Designing a nanobody against a DUF5082 domain-containing protein

A phenylalanine at the end of a helix is the landmark of this site on the DUF5082 domain-containing protein from Hyphomicrobiales. A loop follows it, leading into a second helical stretch that mixes charged and hydrophobic side chains. The binder is a nanobody. Every structure described here, and every gain, loss or lack of effect, is a computed estimate and not a measurement.

Target sequence: MLMGLFRQRSAERDRDNDMARAERIVKLLGEIRAELEQEKNGLRQRYDRTVENASTLTFAIDGEGESDWSNRKLKDLESGMVYCEKRTKSIARFDAEIAELQGMAEKLLARRKS

Starting nanobody: QVQLVESGGGLVQAGGSLRLSCAASGITSSDSARGWYRQAPGKERELVAGILIRIGATYYADSVKGRFTISRDNAKNTVYLQMNSLKPEDTAVYYCAARGYGGSNRLYWGQGTQVTVSS

Numbering is sequential along each chain and follows no antibody scheme. In the starting model, binder Ala33, Tyr37 and Leu47 surround target Phe59, while binder Tyr37, Leu107 and Trp109 meet target Ile61. Among the binder's recognition loops, CDR2 supplies Arg54, which forms a salt bridge with target Glu78, and CDR3 supplies Arg99, which hydrogen-bonds to the backbone of target Thr58 and Ala60. Each variant is made from and compared with the best design so far, called the incumbent.

1. What does Arg34Val in CDR1 do? Prediction: the modelled interaction gets stronger. Both side chains only graze target Phe59, so direct contact does not explain the gain. Elsewhere, binder Tyr101 settles against target Leu74, and binder Arg99 loses its packing with target Thr58. Valine suits β-strands and may support the local fold. This variant becomes the incumbent.

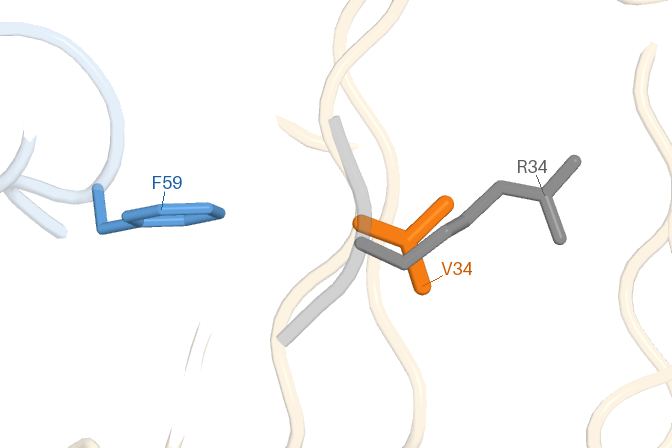
Arg34Val near target Phe59, with the old side chain gray, the new one orange and the target's residues blue. In every panel, a dashed line is a polar contact in that particular model; a bond that most other predictions lack is treated as absent in the text.

2. How does Val34Leu fare with Leu107Ser in CDR3? Prediction: the pair is computed to be unfavorable. In the incumbent, Val34 brushes target Phe59 and Leu107 rests against target Ile61. The variant cannot be placed reliably, but a small polar serine would plausibly give up that hydrophobic contact with Ile61. Neither change is kept.

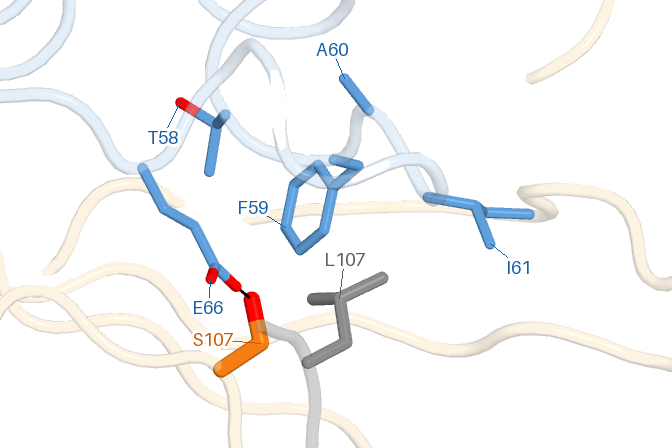
Leu107Ser with target Phe59, Ile61 and Glu66.

3. What follows from Ala33Ile in CDR1 and Leu52Met in CDR2? Prediction: the modelled interaction gets weaker. Binder Ile33 keeps alanine's contact with target Phe59 and adds target Thr58, while residue 52 leaves both for target Glu78 and Met81. Binder Asp31 gains a salt bridge with target Lys75 but also nears the like charge of Glu78. Extra bulk at 33 may displace residue 52, though the effects are not separated. The incumbent stays.

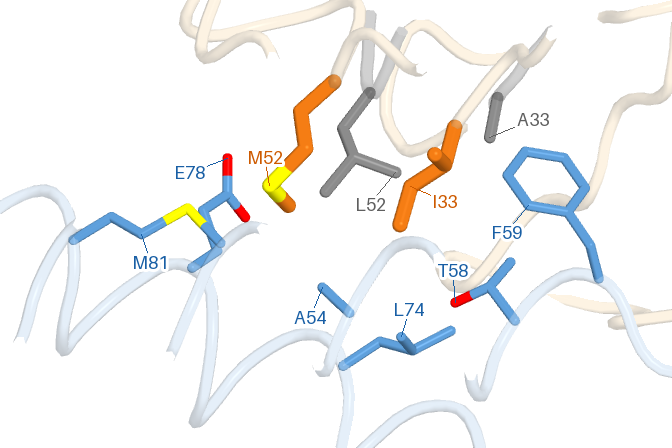
Leu52Met and Ala33Ile among target Thr58, Phe59, Glu78 and Met81.

4. What happens when Val34Leu comes with Gly50Ile in CDR2? Prediction: computed affinity is lower. Both original residues lie at the fringe of target Phe59, and the variant has no dependable bound model. Isoleucine may crowd space that glycine leaves open, but Leu34, shared with variant 2, could also be responsible. Both changes are dropped.

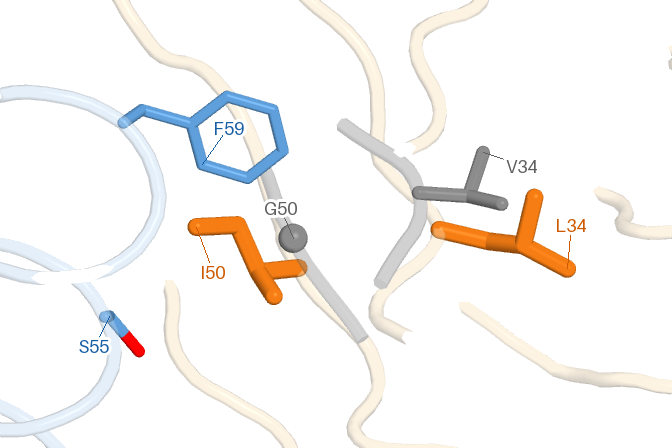
Gly50Ile and Val34Leu with target Ser55 and Phe59.

5. Does Ser104Asp in CDR3 matter? Prediction: the change is computed to be roughly neutral. Serine skims target Gly65, and aspartate skims target Glu66. The added negative charge probably stays exposed to water, where it would feel little of the glutamate. The incumbent keeps Ser104.

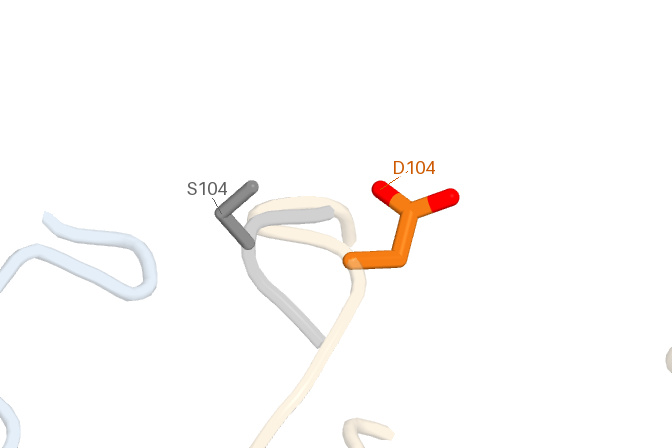
Ser104Asp, with the old binder laid onto the new pose.

6. What is the effect of Gly102Asn, also in CDR3? Prediction: the modelled interaction is about as strong as before. Glycine makes only marginal contact with target Asn71, and asparagine finds no lasting partner. Binder Arg99 regains its packing with target Thr58, to no clear benefit. Gly102 stays.

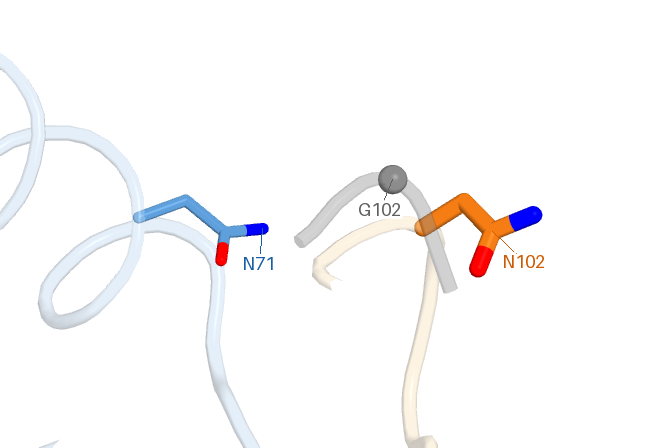
Gly102Asn near target Asn71.

7. How do Gly35Phe in CDR1 and Arg106His in CDR3 fare together? Prediction: computed affinity is much lower. Binder Gly35 sits just within reach of target Phe59, while Arg106 has no regular partner. No trustworthy arrangement emerges for the variant. A ring at 35 might fill the space that the target's own ring needs, although the histidine cannot be ruled out as a cause. The incumbent stands.

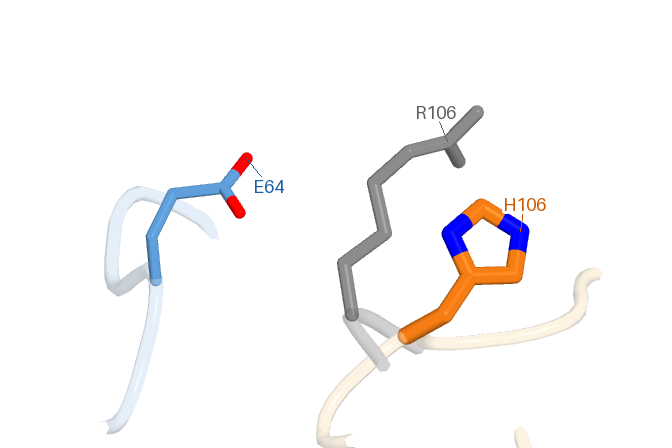
Arg106His near target Glu64, with the variant laid onto the earlier design's pose.

8. What comes of Ala57Phe in CDR2 with Arg99Ala in CDR3? Prediction: the modelled interaction gets much weaker. Alanine cannot reproduce the hydrogen bonds from the Arg99 side chain to the backbone of target Thr58 and Ala60. Phenylalanine may also be too large where Ala57 lightly meets target Tyr47, Val51 and Met81. The variant's placement is uncertain, so both reasons are inferences. Neither change is carried forward.

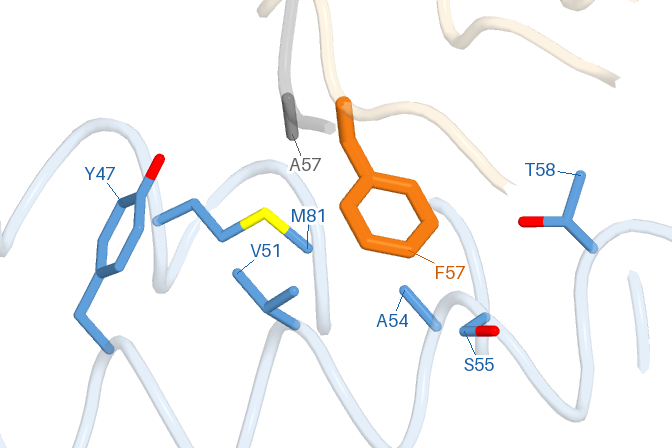
Ala57Phe with target Tyr47, Val51 and Met81.

9. What do Ala33Ser in CDR1 and Tyr59Trp in CDR2 bring? Prediction: computed affinity is higher. Binder Ser33 lies against target Phe59, as alanine does. Binder Trp59 retains tyrosine's contacts with target Glu52 and Ser55, extends to target Val51 and hydrogen-bonds to Glu52. A broad ring carrying a hydrogen-bond donor seems suited to this partly polar helix face, though serine may share the credit. Both changes enter the incumbent.

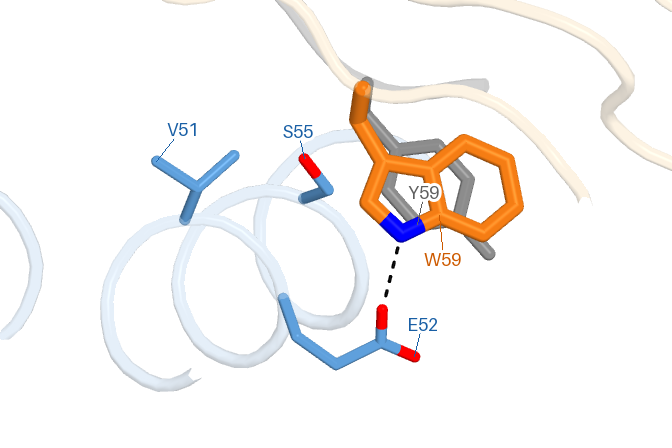
Tyr59Trp beside target Val51, Glu52 and Ser55.

10. Do Ile55Val in CDR2 and Tyr101Leu in CDR3 alter the picture? Prediction: computed affinity is about the same. Binder Ile55 leans on target Glu78, Met81 and Val82, which the shorter valine only just reaches. Neither side chain at 101 holds a steady contact in these models. Close packing at 55 therefore appears dispensable. The incumbent is unchanged.

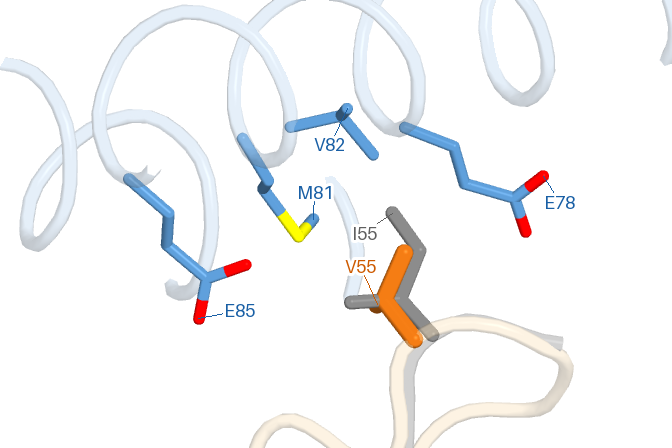
Ile55Val with target Glu78, Met81, Val82 and Glu85.

11. What happens with Leu52Asp and Arg99Lys? Prediction: the pair is computed to be strongly unfavorable. Binder Leu52 covers target Ala54, Thr58 and Phe59, a largely nonpolar patch where burying aspartate would probably be costly. Lysine keeps the charge of Arg99 but lacks its branched set of donors for the backbone of target Thr58 and Ala60. With no reliable model of the variant, either could be the cause. Both are set aside.

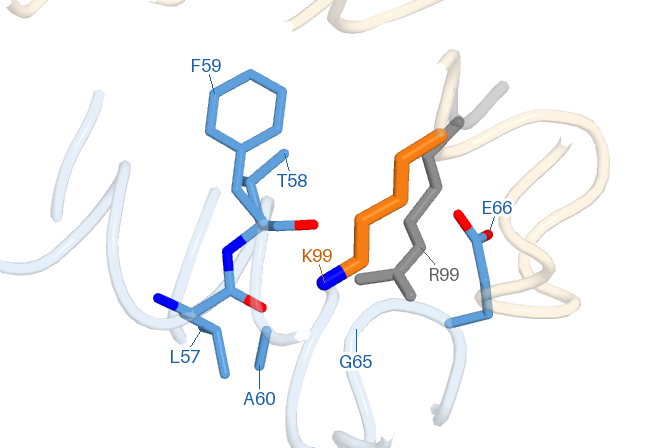
Arg99Lys near target Thr58, Ala60 and Glu66, with the variant laid onto the earlier design's pose.

12. How does the binder respond to Ile51Pro and Thr58Ala in its CDR2? Prediction: the modelled interaction gets far weaker. Binder Ile51 scarcely meets target Phe59, and binder Thr58 scarcely meets target Val51, so these contacts explain little. The variant has no well-defined placement. Proline removes a backbone hydrogen-bond donor and may distort the strand leading into the loop. The incumbent remains.

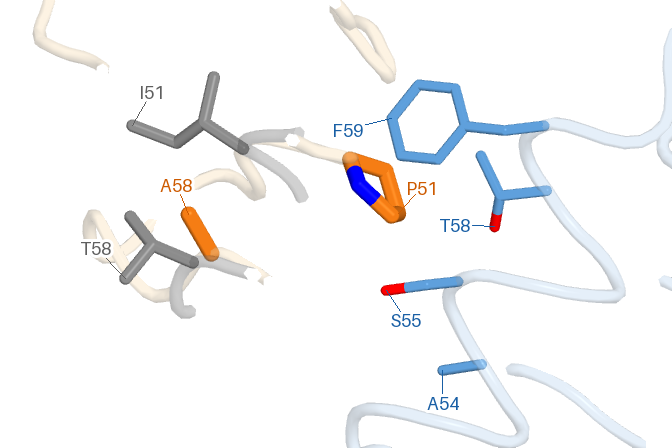
Binder Ile51Pro and Thr58Ala near target Ala54, Ser55, Thr58 and Phe59, with the variant laid onto the earlier design's pose.

13. What about Gly35Pro with Arg106Tyr? Prediction: computed affinity is far lower. In the incumbent, Gly35 borders target Phe59 and Arg106 makes no persistent contact. The variant's own contacts cannot be trusted. As in variant 7, losing glycine's small size or backbone freedom is a plausible cause, but both variants also replace Arg106. Neither change is adopted.

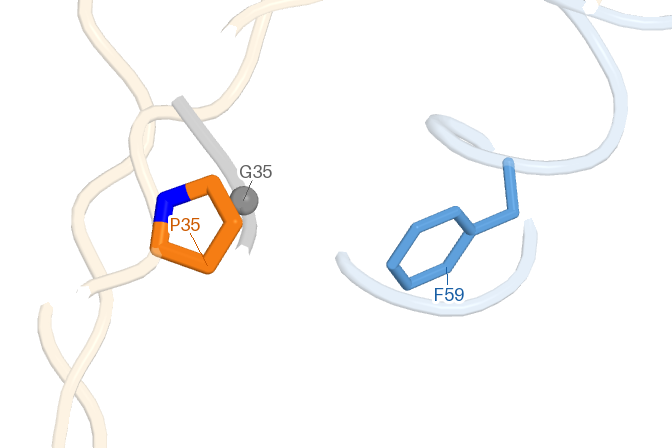
Gly35Pro beside target Phe59.

14. Where do Ile55Tyr and Arg99Lys lead? Prediction: the combination is computed to be unfavorable. The binder shifts, and residue 55 keeps target Met81 but trades Glu78 and Val82 for Val51. Residue 99 gives up the backbone of target Thr58 and Ala60 for that of Gly63 and Gly65, adding a salt bridge with target Asp62. Binder Tyr37 leaves target Phe59 and Ile61 for Glu64, and binder Asp31 approaches the like-charged target Glu78. The new bonds apparently do not repay these costs, and the incumbent stays.

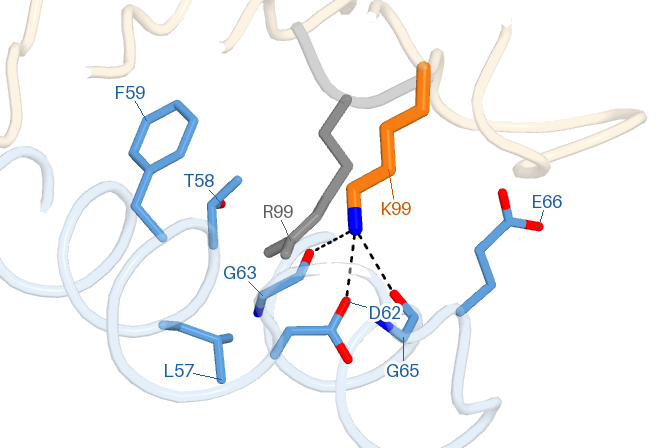
Arg99Lys among target Thr58, Asp62, Gly63 and Gly65.

15. What do Ile53Leu in CDR2 and Tyr101Arg do? Prediction: the modelled interaction is essentially unchanged. Binder Leu53 presses against target Glu78, which isoleucine only brushes. Arg101 just reaches target Glu66, whereas tyrosine has no stable partner, but no salt bridge appears. These additions seem too peripheral to matter, and neither is kept.

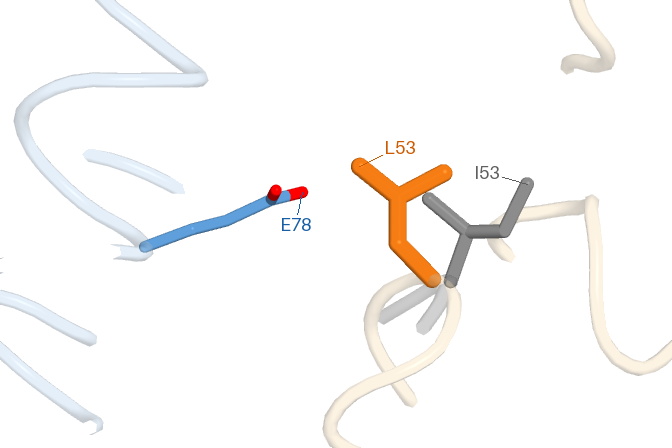
Ile53Leu next to target Glu78.

16. How does Ile53Met fare with Ile55Val? Prediction: computed affinity is much higher. Residue 53 loses its faint contact with target Glu78, while residue 55 keeps Glu78 but releases target Met81 and Val82. These local losses do not explain the gain. Elsewhere, binder Ser33 takes over from Leu52 against target Thr58 and hydrogen-bonds to it, although binder Arg54 nears the like charge of target Lys75. The pair may let the binder seat itself better, and both changes join the incumbent.

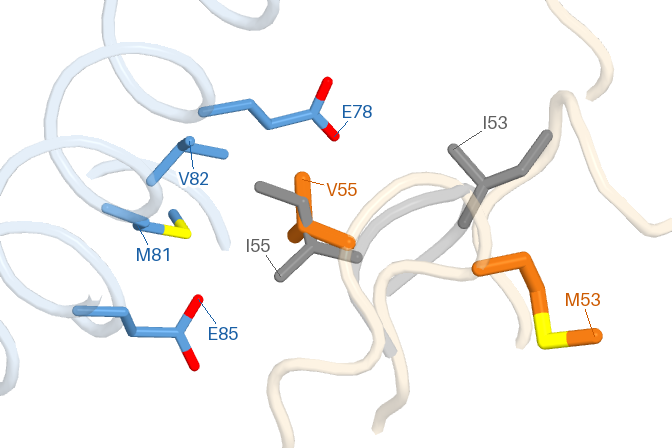
Ile55Val and Ile53Met with target Glu78, Met81, Val82 and Glu85.

17. What is the effect of Ile51Leu? Prediction: the modelled interaction gets weaker. Either isomer makes only glancing contact with target Phe59. However, binder Ser33 loses its hydrogen bond and packing with target Thr58, as binder Leu52 and Arg99 move against that residue. Side-chain branching at 51 may influence how the neighboring loops sit. The incumbent keeps Ile51.

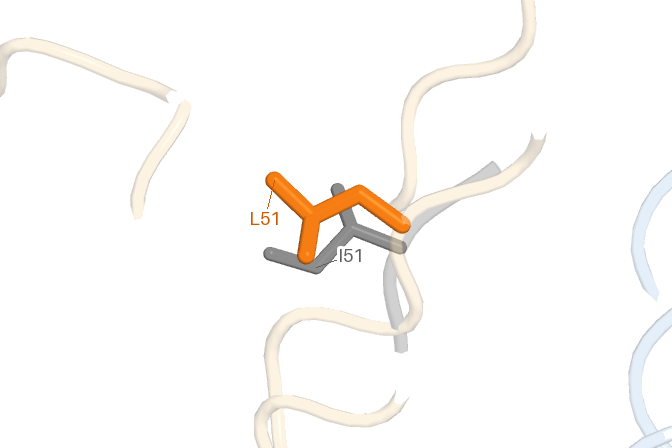
A close view of Ile51Leu in the binder.

18. What results from Val34Arg with Gly56Asn in CDR2? Prediction: computed affinity is lower. Residue 34 still only grazes target Phe59, and residue 56 has no consistent contact in either form. Binder Val55 gains target Met81, but binder Ser33 again yields target Thr58 to Leu52 and Arg99. This agrees with the preference for valine in variant 1, though Asn56 may contribute. Both changes are discarded.

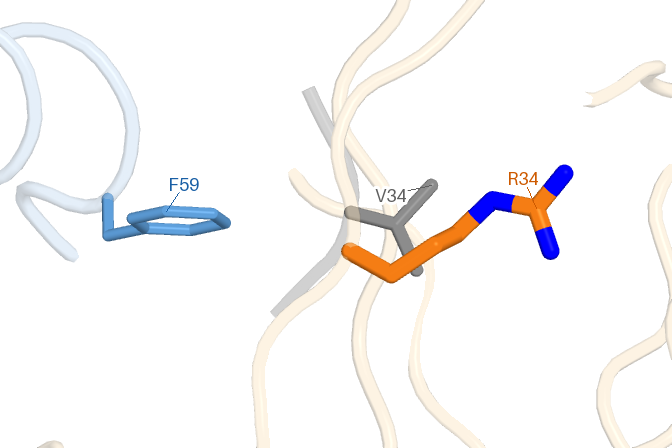
Val34Arg near target Phe59.

19. What do Trp59Tyr and Tyr101Phe do together? Prediction: the pair is computed to be strongly unfavorable. Binder Tyr59 still covers target Val51, Glu52 and Ser55 but lacks tryptophan's hydrogen bond to Glu52. In this incumbent, Tyr101 hydrogen-bonds to target Thr58 and lies against target Asn71 and Leu74, whereas phenylalanine, without the hydroxyl, holds no lasting contact. Binder Ser33 also loses target Thr58. The missing hydrogen bonds are a likely cause, but neither change is isolated. The incumbent holds.

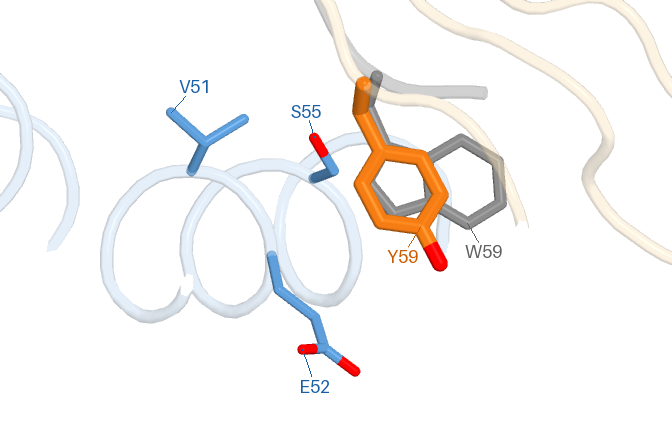
Trp59Tyr beside target Val51, Glu52 and Ser55.

The best design overall is variant 16, which carries Ala33Ser, Arg34Val, Ile53Met, Ile55Val and Tyr59Trp. Its predicted affinity is much higher than that of the starting nanobody, and its interface is modelled with moderate confidence.

Final nanobody: QVQLVESGGGLVQAGGSLRLSCAASGITSSDSSVGWYRQAPGKERELVAGILMRVGATWYADSVKGRFTISRDNAKNTVYLQMNSLKPEDTAVYYCAARGYGGSNRLYWGQGTQVTVSS

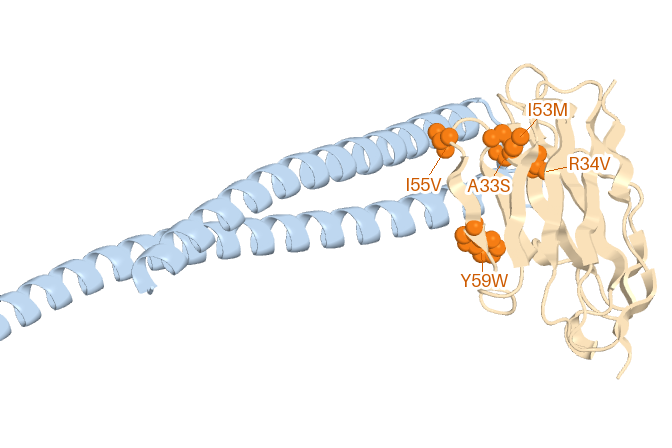
The whole final complex, with the target pale blue, the binder pale orange and the side chains that differ from the start as orange spheres.

The predictions favor a binder that gives target Phe59 and Ile61 a hydrophobic surface to rest on. Binder Tyr37, Leu47, Leu52 and Trp109 provide it, with Tyr37 also bonding to the Phe59 backbone. Farther along the site, binder Arg54 pairs with target Glu78. Of these binder residues only Leu52 is varied, so the case for the others rests on modelled contacts alone.

Around that core, the predictions favor well-placed hydrogen-bonding side chains: a small serine at 33 for target Thr58, tryptophan at 59 for target Glu52, and arginine at 99 for the backbone of target Thr58 and Ala60. Tyrosine at 101 also bonds to target Thr58 in the final model, though it appears replaceable in an earlier incumbent. Val34, Ile51 and the pairing of Met53 with Val55 are favored despite limited target contact, perhaps because they position the loops.

The predictions give no reason to change binder positions 102 or 104. They argue against bulk at 33, 35 or 50, proline at 35 or 51, a charge at 52, and replacing Arg99. Each of those warnings comes from paired changes, so it marks a likely risk whose individual cost is unknown.